Engineer: What is the target, and where does the antibody sit?

Analyst: It is an iron-only hydrogenase system regulator from Bacteroidota, possibly just one domain of it. The site spans two helices, a loop and neighboring strands. All structures and outcomes here come from prediction, and none is confirmed by experiment.

Engineer: The target sequence is: MDQLVILGLMVKEKEKHAARLQRIFTKYGCSIKTRLGLNELDIPEAGEAGLIILELMGDIEECGRLENELHSIDGITVRKMTF

The starting Fv is: VH: QVQLTESGPGLVAPSQSLSITCTVSGFSLTDSGIHWVRQPPGKGLEWLVVISAFGIKFYNSALKSRLSISKDNSKSQVFLKMNSLQTDDTAMYYCARLNDRSYWGQGTTLTVSS VL: DIELTQSPATLSVTPGDSVSLSCRASQSVDDDLHWYQQKSHESPRLLIKYASESVSGIPSRFSGSGSGTDFTLSINSVETEDFGMYFCQQSDSSPYTFGGGTKLEIK

Backbone model:
């Protein structure tokens, strides 16, 4: 991967999604260089939302599979930065 | 309101190519992947291909050599192409968001006949 | 590719009966298994997501169970509107395959 890729995940009802997210992160562990988690957002529309930041690495196709799985989950908003 | 609409040629001769367009509304193609699924008359569902929100493509293994997919995010359109059509490619073709955010188009019928 | 085998192929029941439909995966898909209903001349509709999670707007008589390789869709007290085809689909790994389907028909 020749680019720096950062994913931002806003997770509504984070306890509901915790097990599935952890399984996804384990499944794609070789694609995740850094994971930062924030447990509470001071945003009126967010409620009991959490923020997760992922720094991606490695194979672009595996990173694409990770991104696709995260996008397919209702209640999770995924945003991507590429440098 | 989420909506997906397929449009295609209806009838195609064997050995020719299929081109189908999926037009979406109520969401952005940068926020969701779009899958293509087909269903031969009276038979089950066969998954064909997906183009992810970020443009990554995954194909049905048996059909990969004949399939291509692309999209235009600004036009909210996804394009499916299938080469070397045979009569057993006759089916209803759907575009869809699958899994947790599932929404399906109404489908478009392809008949491959001489 | 992960093969999903649905059984029975056809299930004939009387309205009011409770039924179970089976989907077996050729390898573990964890809980990445979804159930769809397709009525005649309609597009598929999602019934159950992630093996057992409810879907908004779906009657509570539909429920799902299982994980790994063995999954069940249960319909408690079948209604006349429930007759049609039922498909399982896995989202664990590409290609994201469907099962062959179970036809639920009136006895």
């Amino acid at each position: 991967m020749d680019q720096l890729v950062i994913l931002g995940l806003m997770v509504k009802e984070k306890e509901k999604h915790a097990a599935r997210l952890q399984r996804i992160f384990t499944k794609y562990g070789c694609s995740i260089k850094t994971r930062l988690g924030l447990n509470e957002l001071d945003i009126p529309e967010a409620g009991e939302a959490g923020l997760i930041i992922l720094e991606l690495m490695g194979d672009i196709e595996e990173c694409g599979r990770l991104e696709n799985e995260l996008h397919s989950i209702d209640g999770i908003t995924v945003r991507k930065m590429t440098f | 309101q989420v909506q997906l609409t397929e449009s295609g040629p209806g009838l195609v001769a064997p050995s020719q190519s299929l081109s189908i367009t999926c037009t979406v509304s109520g969401f952005s193609l940068t926020d969701s992947g779009i899958h293509w699924v087909r269903q031969p008359p009276g038979k089950g569902l066969e998954w064909l291909v997906v183009i992810s929100a970020f443009g990554i493509k995954f194909y049905n293994s048996a059909l990969k050599s004949r399939l291509s997919i692309s999209k235009d995010n600004s036009k909210s359109q996804v394009f499916l192409k299938m080469n070397s059509l045979q009569t057993d490619d006759t089916a209803m073709y759907y575009c869809a968001r699958l899994n947790d955010r599932s929404y399906w188009g109404q489908g478009t019928t392809l008949t491959v006949s001489s | 590719d992960i093969e999903l085998t649905q059984s029975p192929a056809t299930l004939s029941v009387t309205p009011g009966d409770s039924v179970s439909l089976s989907c077996r995966a050729s390898q573990s898909v964890d809980d990445d298994l979804h159930w769809y209903q397709q009525k005649s001349h309609e597009s598929p509709r999602l019934l159950i997501k992630y093996a057992s999670e409810s879907v908004s707007g779906i009657p509570s008589r539909f429920s799902g169970s299982g994980s790994g390789t063995d999954f069940t869709l249960s319909i408690n007290s079948v209604e006349t509107e429930d007759f049609g085809m039922y498909f399982c689909q896995q989202s664990d790994s590409s290609p994201y395959t469907f099962g062959g389907g179970t036809k639920l028909e009136i006895k």

Numbering is sequential along each chain. What does heavy F58Q + heavy R101H do?

Analyst: It is predicted to be harmful. In the parent, heavy F58 lies against target G64 and R65, while heavy R101 touches target D74 and hydrogen-bonds to the I76 backbone. The mutant has no reliable pose, so losing the ring or the arginine's reach are only possible causes.

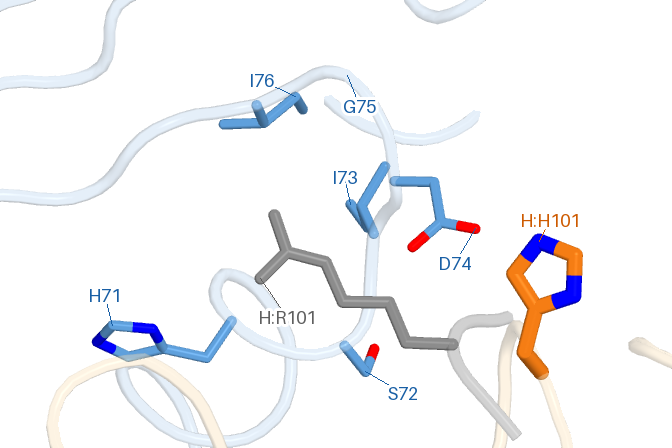
Heavy R101H beside target H71 through I76, with the old side chain gray, the new one orange and target residues blue. Each close-up shows one of several predicted models, with close polar atoms joined by dashes; the text counts only contacts that most of the models share.

Engineer: And heavy D31W + heavy D100H?

Analyst: That mutant is inferior by the score. Heavy D31 forms a salt bridge with target R79, which tryptophan cannot supply, and heavy D100 hydrogen-bonds to the target D74 backbone. The new placement is too uncertain to show which replacement matters.

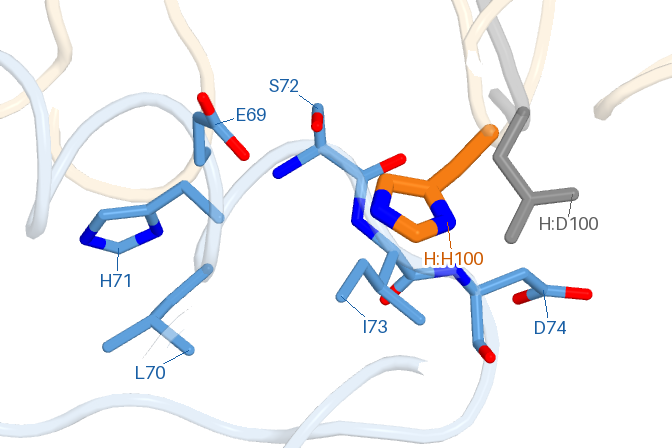
Heavy D100H laid onto the parent's pose, near target E69 through D74.

Engineer: What about heavy A53F + light D32G?

Analyst: Predicted affinity decreases. The small heavy A53 rests against target H71, where a ring might not fit, and glycine removes light D32's salt bridge to target R23. Without a dependable pose, both explanations remain inferences.

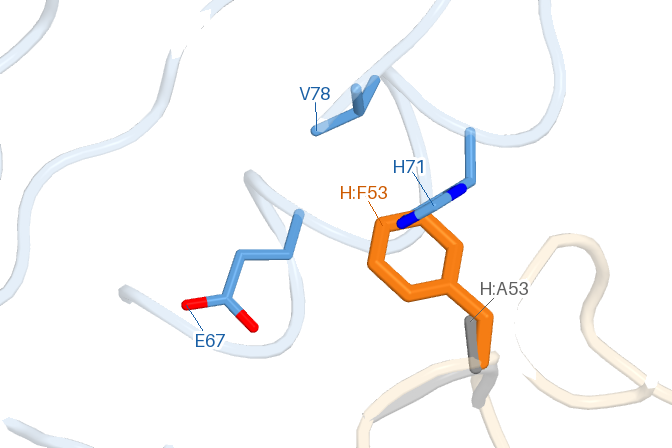
Heavy A53F laid onto the parent's pose, near target E67, H71 and V78.

Engineer: How does heavy A53Y + heavy F58Y + light E53Q fare?

Analyst: It is predicted to be deleterious, and its docking is unresolved. Heavy 53 again grows bulky, heavy 58 gains a hydroxyl, and light 53 loses the charge that pairs with target R20. Any of these could contribute.

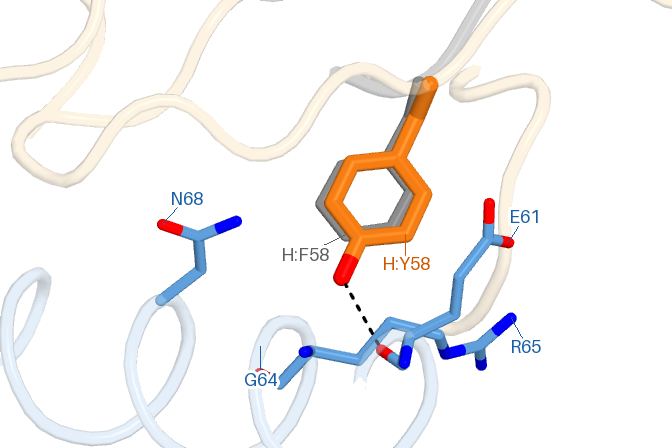
Heavy F58Y near target E61, G64, R65 and N68.

Engineer: What happens with heavy D31G + light D32A + light D92R?

Analyst: The effect is predicted to be neutral. The parent's salt bridges from these positions to target R79, R23 and K27 disappear, and the antibody docks differently. Heavy G31 grazes target D42, light R92 grazes target E45, and light A32 has no stable partner. Since the pose changes, this does not show that the acids are dispensable in the original one.

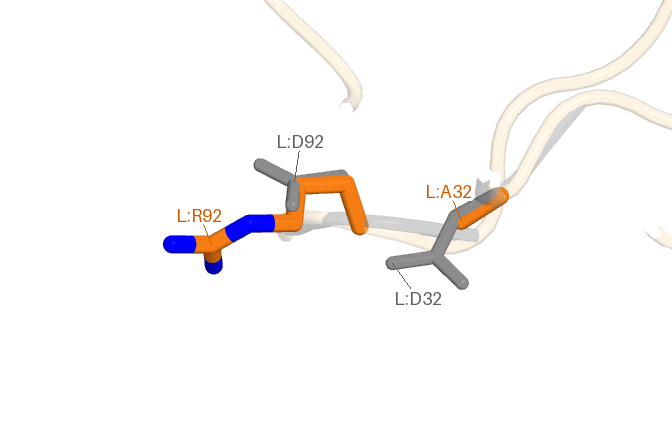
Light D92R and light D32A, with the old binder laid onto the new pose and no target residue close enough to draw.

Engineer: What about heavy A53L + heavy F54L + heavy F58W?

Analyst: It is inferior by the score, with no trustworthy pose. The parent's heavy F54 spreads across target E67, H71, V78 and K80. Leucine lacks that flat face, while the other replacements add bulk, so shape may matter here beyond hydrophobicity.

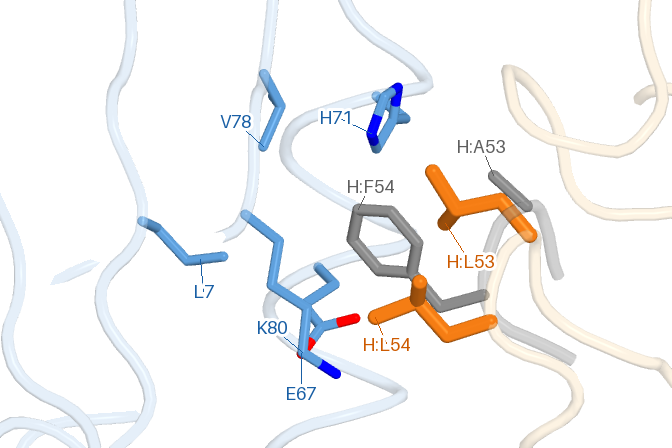
Heavy F54L and heavy A53L near target L7, E67, H71, V78 and K80.

Engineer: And heavy T30D + heavy F54Y?

Analyst: Predicted affinity falls. Heavy T30 only brushes target H71, whereas heavy F54 is well surrounded. A hydroxyl could be awkward near target V78, but the new acid could also be responsible, and the model cannot place this mutant with confidence.

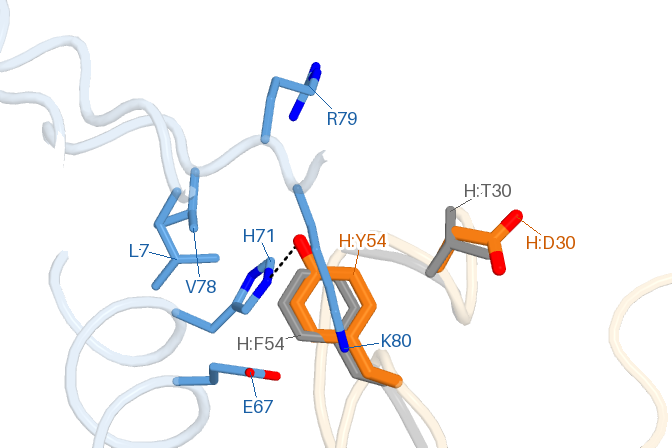
Heavy F54Y and heavy T30D near target L7, E67, H71 and V78 through K80.

Engineer: What does heavy S52V + light D30E + light S94M do?

Analyst: It is far superior by the score and becomes the parent. Heavy V52 meets target N68 as serine does, but with more nonpolar surface. Light E30 loosens its contact with target R23, and light M94 just reaches N68, where serine has no steady contact.

Elsewhere, heavy F58 reaches target E61, and heavy D100 and R101 gain backbone hydrogen bonds with target S72, though heavy I56 leaves target G64. The antibody may seat better, but no single replacement can take the credit.

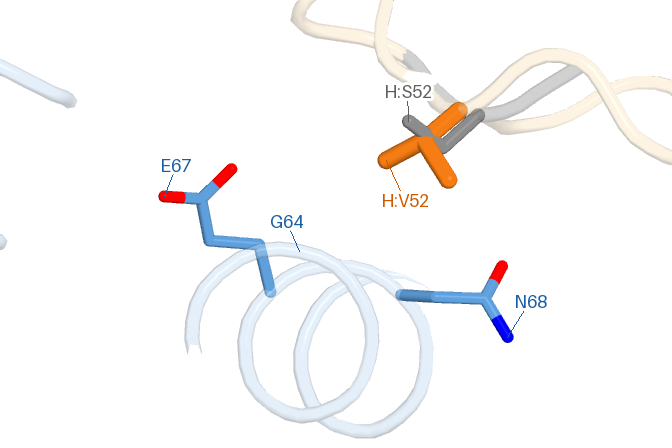
Heavy S52V near target G64, E67 and N68.

Engineer: From that parent, how does heavy D100N + light D32T fare?

Analyst: It is predicted to be harmless, with no gain, so the parent stays. Heavy N100 keeps the contacts with target S72, I73 and D74 but loses the hydrogen bond to the D74 backbone. Light T32 gives up a salt bridge, by now with target R20, and heavy R101 loses its hold on S72 and I73. Removing the acid near target E69 may offset these losses.

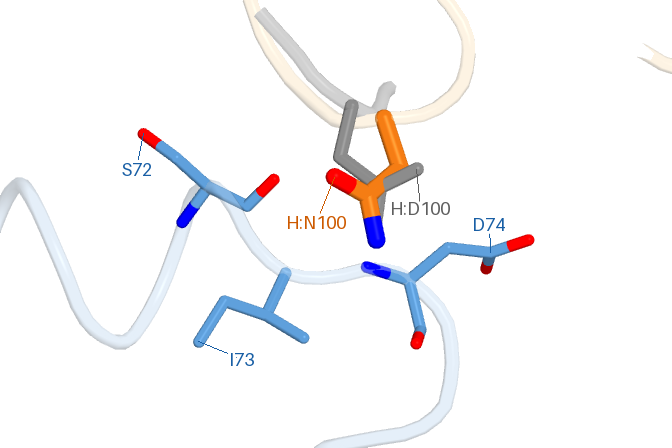
Heavy D100N beside target S72, I73 and D74.

Engineer: What about heavy G33S + light E30D?

Analyst: Predicted affinity increases greatly, and both are carried forward. Heavy G33 has no steady contact, whereas serine hydrogen-bonds to target N68. Heavy V52 also reaches target E67, and heavy I56 regains target G64. Light 30 returns to aspartate and loses its faint touch on target R23. The serine's bond is the likelier explanation, though it is not tested alone.

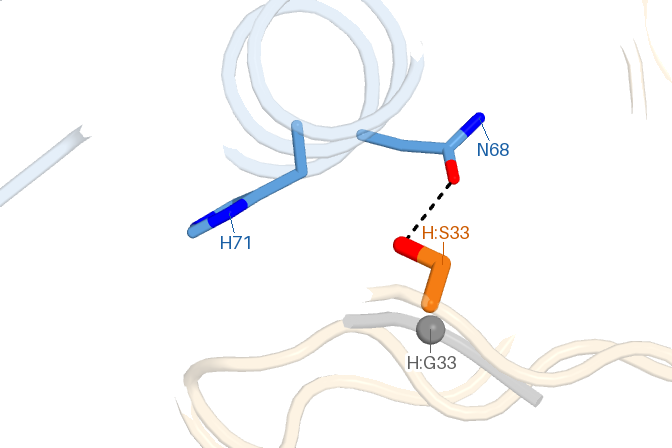
Heavy G33S near target N68 and H71.

Engineer: And heavy H35Q + heavy D100K + light E53W?

Analyst: This is predicted to be strongly deleterious. Heavy K100 still touches target D74 but loses aspartate's hydrogen bonds, and neighboring heavy R101 loses its bonds to the target I73 and I76 backbones. Light W53 trades the target R20 salt bridge for contact with K16, and heavy Q35 loses a marginal touch on target N68. Placing a positive charge by D74 apparently cannot make up for all this.

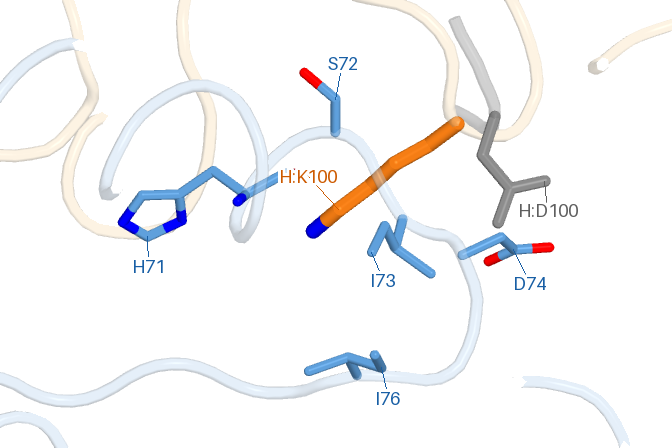
Heavy D100K near target H71 through D74 and I76, with the old binder laid onto the new pose.

Engineer: How about heavy S32D + heavy F58V + light D31S?

Analyst: It is inferior by the score. Heavy 32 only skims target H71 either way. Of phenylalanine's partners, target E61, G64 and R65, heavy V58 keeps just R65, and light S31 loses the salt bridges to target R20 and R23. Heavy R101 also loses backbone bonds. New bridges from heavy K64 to target E61 and heavy D100 to R20 seem insufficient compensation.

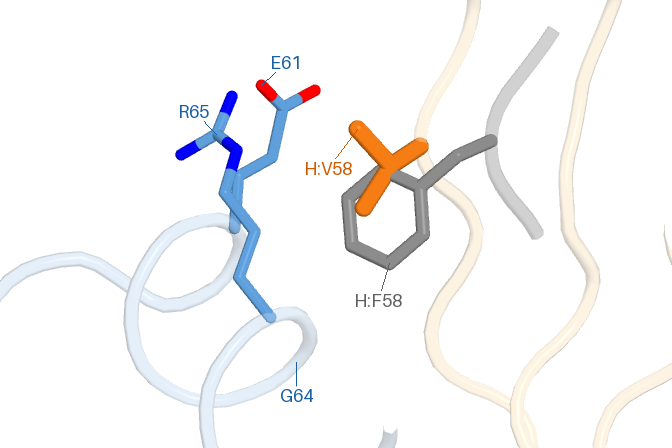
Heavy F58V near target E61, G64 and R65.

Engineer: What does heavy S33F + heavy F58E do?

Analyst: Predicted affinity decreases sharply. Heavy F33 presses against target N68 and H71 but cannot make serine's hydrogen bond. Heavy E58 forms a salt bridge with target R65 at the expense of the ring's broad contact. Heavy A53 and F54 find new neighbors, and heavy D31 loses target R79, suggesting that the replacements displace these loops.

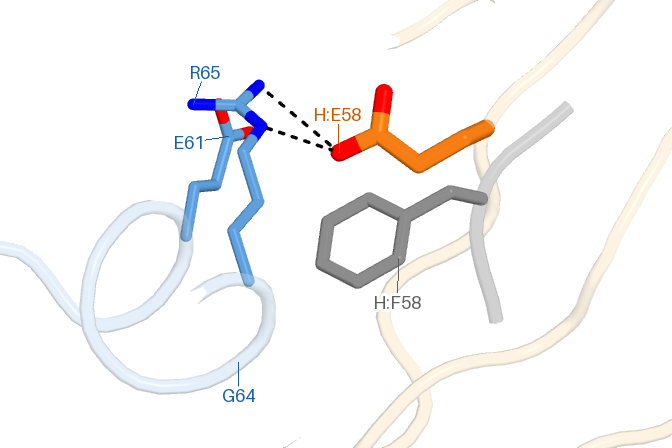
Heavy F58E near target E61, G64 and R65.

Engineer: What about heavy I56E + light D31A?

Analyst: Predicted affinity is essentially unchanged, and neither is kept. Heavy E56 preserves isoleucine's contact with target G64 and bridges to K80, but lies near the like charge of E67. Light A31 loses its bridges to target R20 and R23, while heavy D100 picks up R20. Gains and losses may cancel.

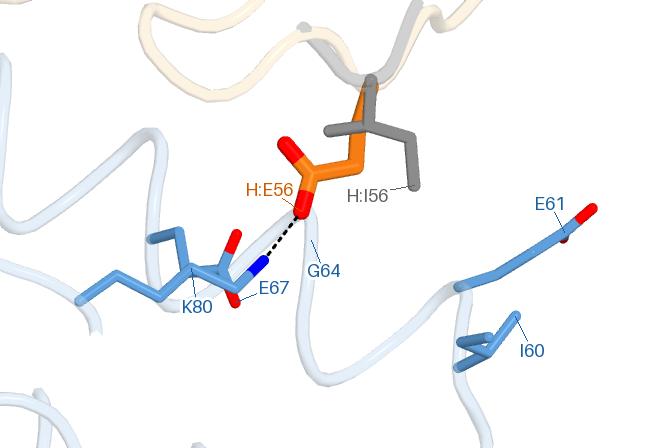
Heavy I56E near target I60, E61, G64, E67 and K80.

Engineer: And heavy D31I + heavy D100E?

Analyst: The pair is predicted to be harmful. Heavy I31 retains the backbone hydrogen bond to target H71, which needs no particular side chain, but loses the R79 salt bridge. The longer heavy E100 reaches target R20 and still bonds to the D74 backbone, yet loses the S72 bond. Either loss could outweigh the new bridge.

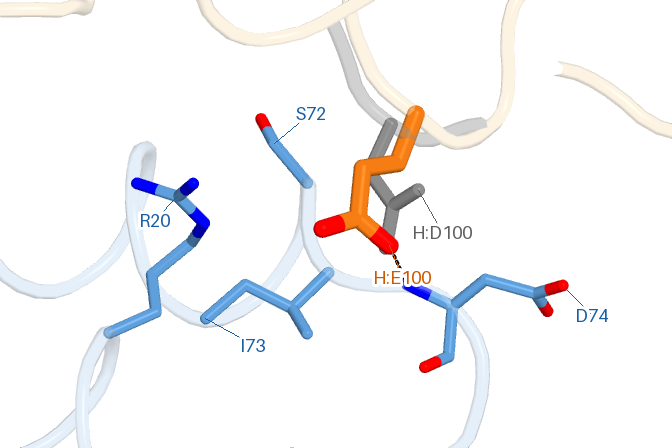
Heavy D100E near target R20, S72, I73 and D74.

Engineer: How does heavy R101K + light D32R fare?

Analyst: It is predicted to be beneficial and becomes the parent. Heavy K101 still lies along target S72 through D74, exchanging arginine's bonds to the I73 and I76 backbones for one to H71. Light D32, here paired with target K27, sits near the acidic E69. Arginine turns that repulsion into a salt bridge, although it approaches the positive R20 and K27. The charge reversal plausibly helps, but its share cannot be separated from the lysine's.

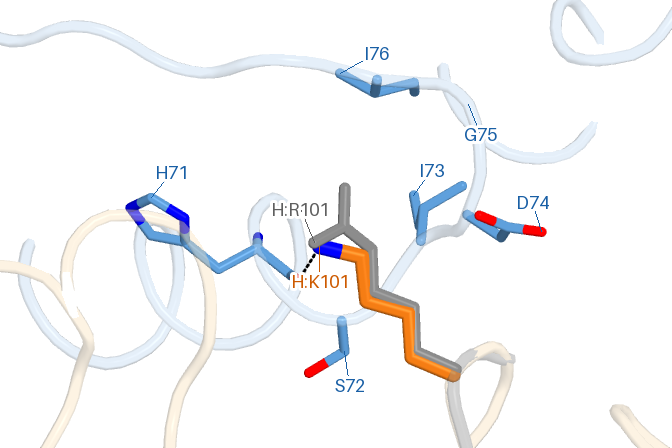
Heavy R101K beside target H71 through I76.

Engineer: What about light D31N + light Y96D?

Analyst: That is inferior by the score. Light N31 still touches target R23 but loses the salt bridges to it and R20. Light D96 loses tyrosine's hydrogen bond to target N68. Because an earlier mutant loses the light D31 charge without a net penalty, the tyrosine may matter, though the backgrounds differ.

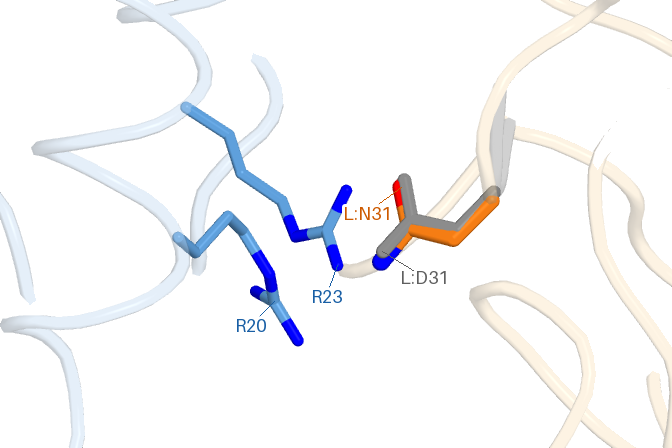
Light D31N near target R20 and R23.

Engineer: Which design is best overall?

Analyst: The one carrying heavy G33S + heavy S52V + heavy R101K + light D32R + light S94M. It is far superior to the start by the score, with a confidently modelled interface. Its sequence is: VH: QVQLTESGPGLVAPSQSLSITCTVSGFSLTDSSIHWVRQPPGKGLEWLVVIVAFGIKFYNSALKSRLSISKDNSKSQVFLKMNSLQTDDTAMYYCARLNDKSYWGQGTTLTVSS VL: DIELTQSPATLSVTPGDSVSLSCRASQSVDDRLHWYQQKSHESPRLLIKYASESVSGIPSRFSGSGSGTDFTLSINSVETEDFGMYFCQQSDSMPYTFGGGTKLEIK

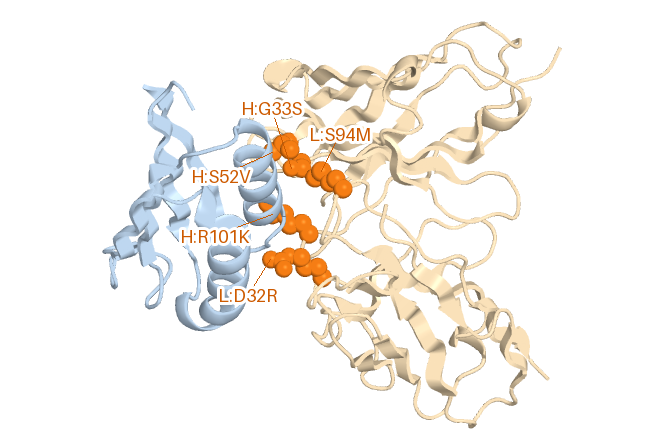
The final complex, with the target pale blue, the binder pale orange and side chains differing from the start as orange spheres.

Engineer: So what does this target want from a binder?

Analyst: The predictions favor a close fit along the target helix containing N68 and H71: a small alanine at heavy 53, valine at heavy 52, and phenylalanines at heavy 54 and 58. Serine at heavy 33 and tyrosine at light 96 supply hydrogen bonds to N68. At the target's S72 to D74 stretch, they favor a short aspartate at heavy 100, with asparagine apparently tolerated, and lysine at heavy 101 bonding to the backbone.

They also favor locally matched charges: acids at light 30, 31, 53 and 92 facing target R20, R23 and K27, aspartate at heavy 31 facing R79, and arginine at light 32 facing E69.

They argue against bulk at heavy 33 or 53, replacing either phenylalanine, and giving up packing or backbone bonds for a new salt bridge. Every mutant combines replacements, so these preferences for individual positions remain inferences.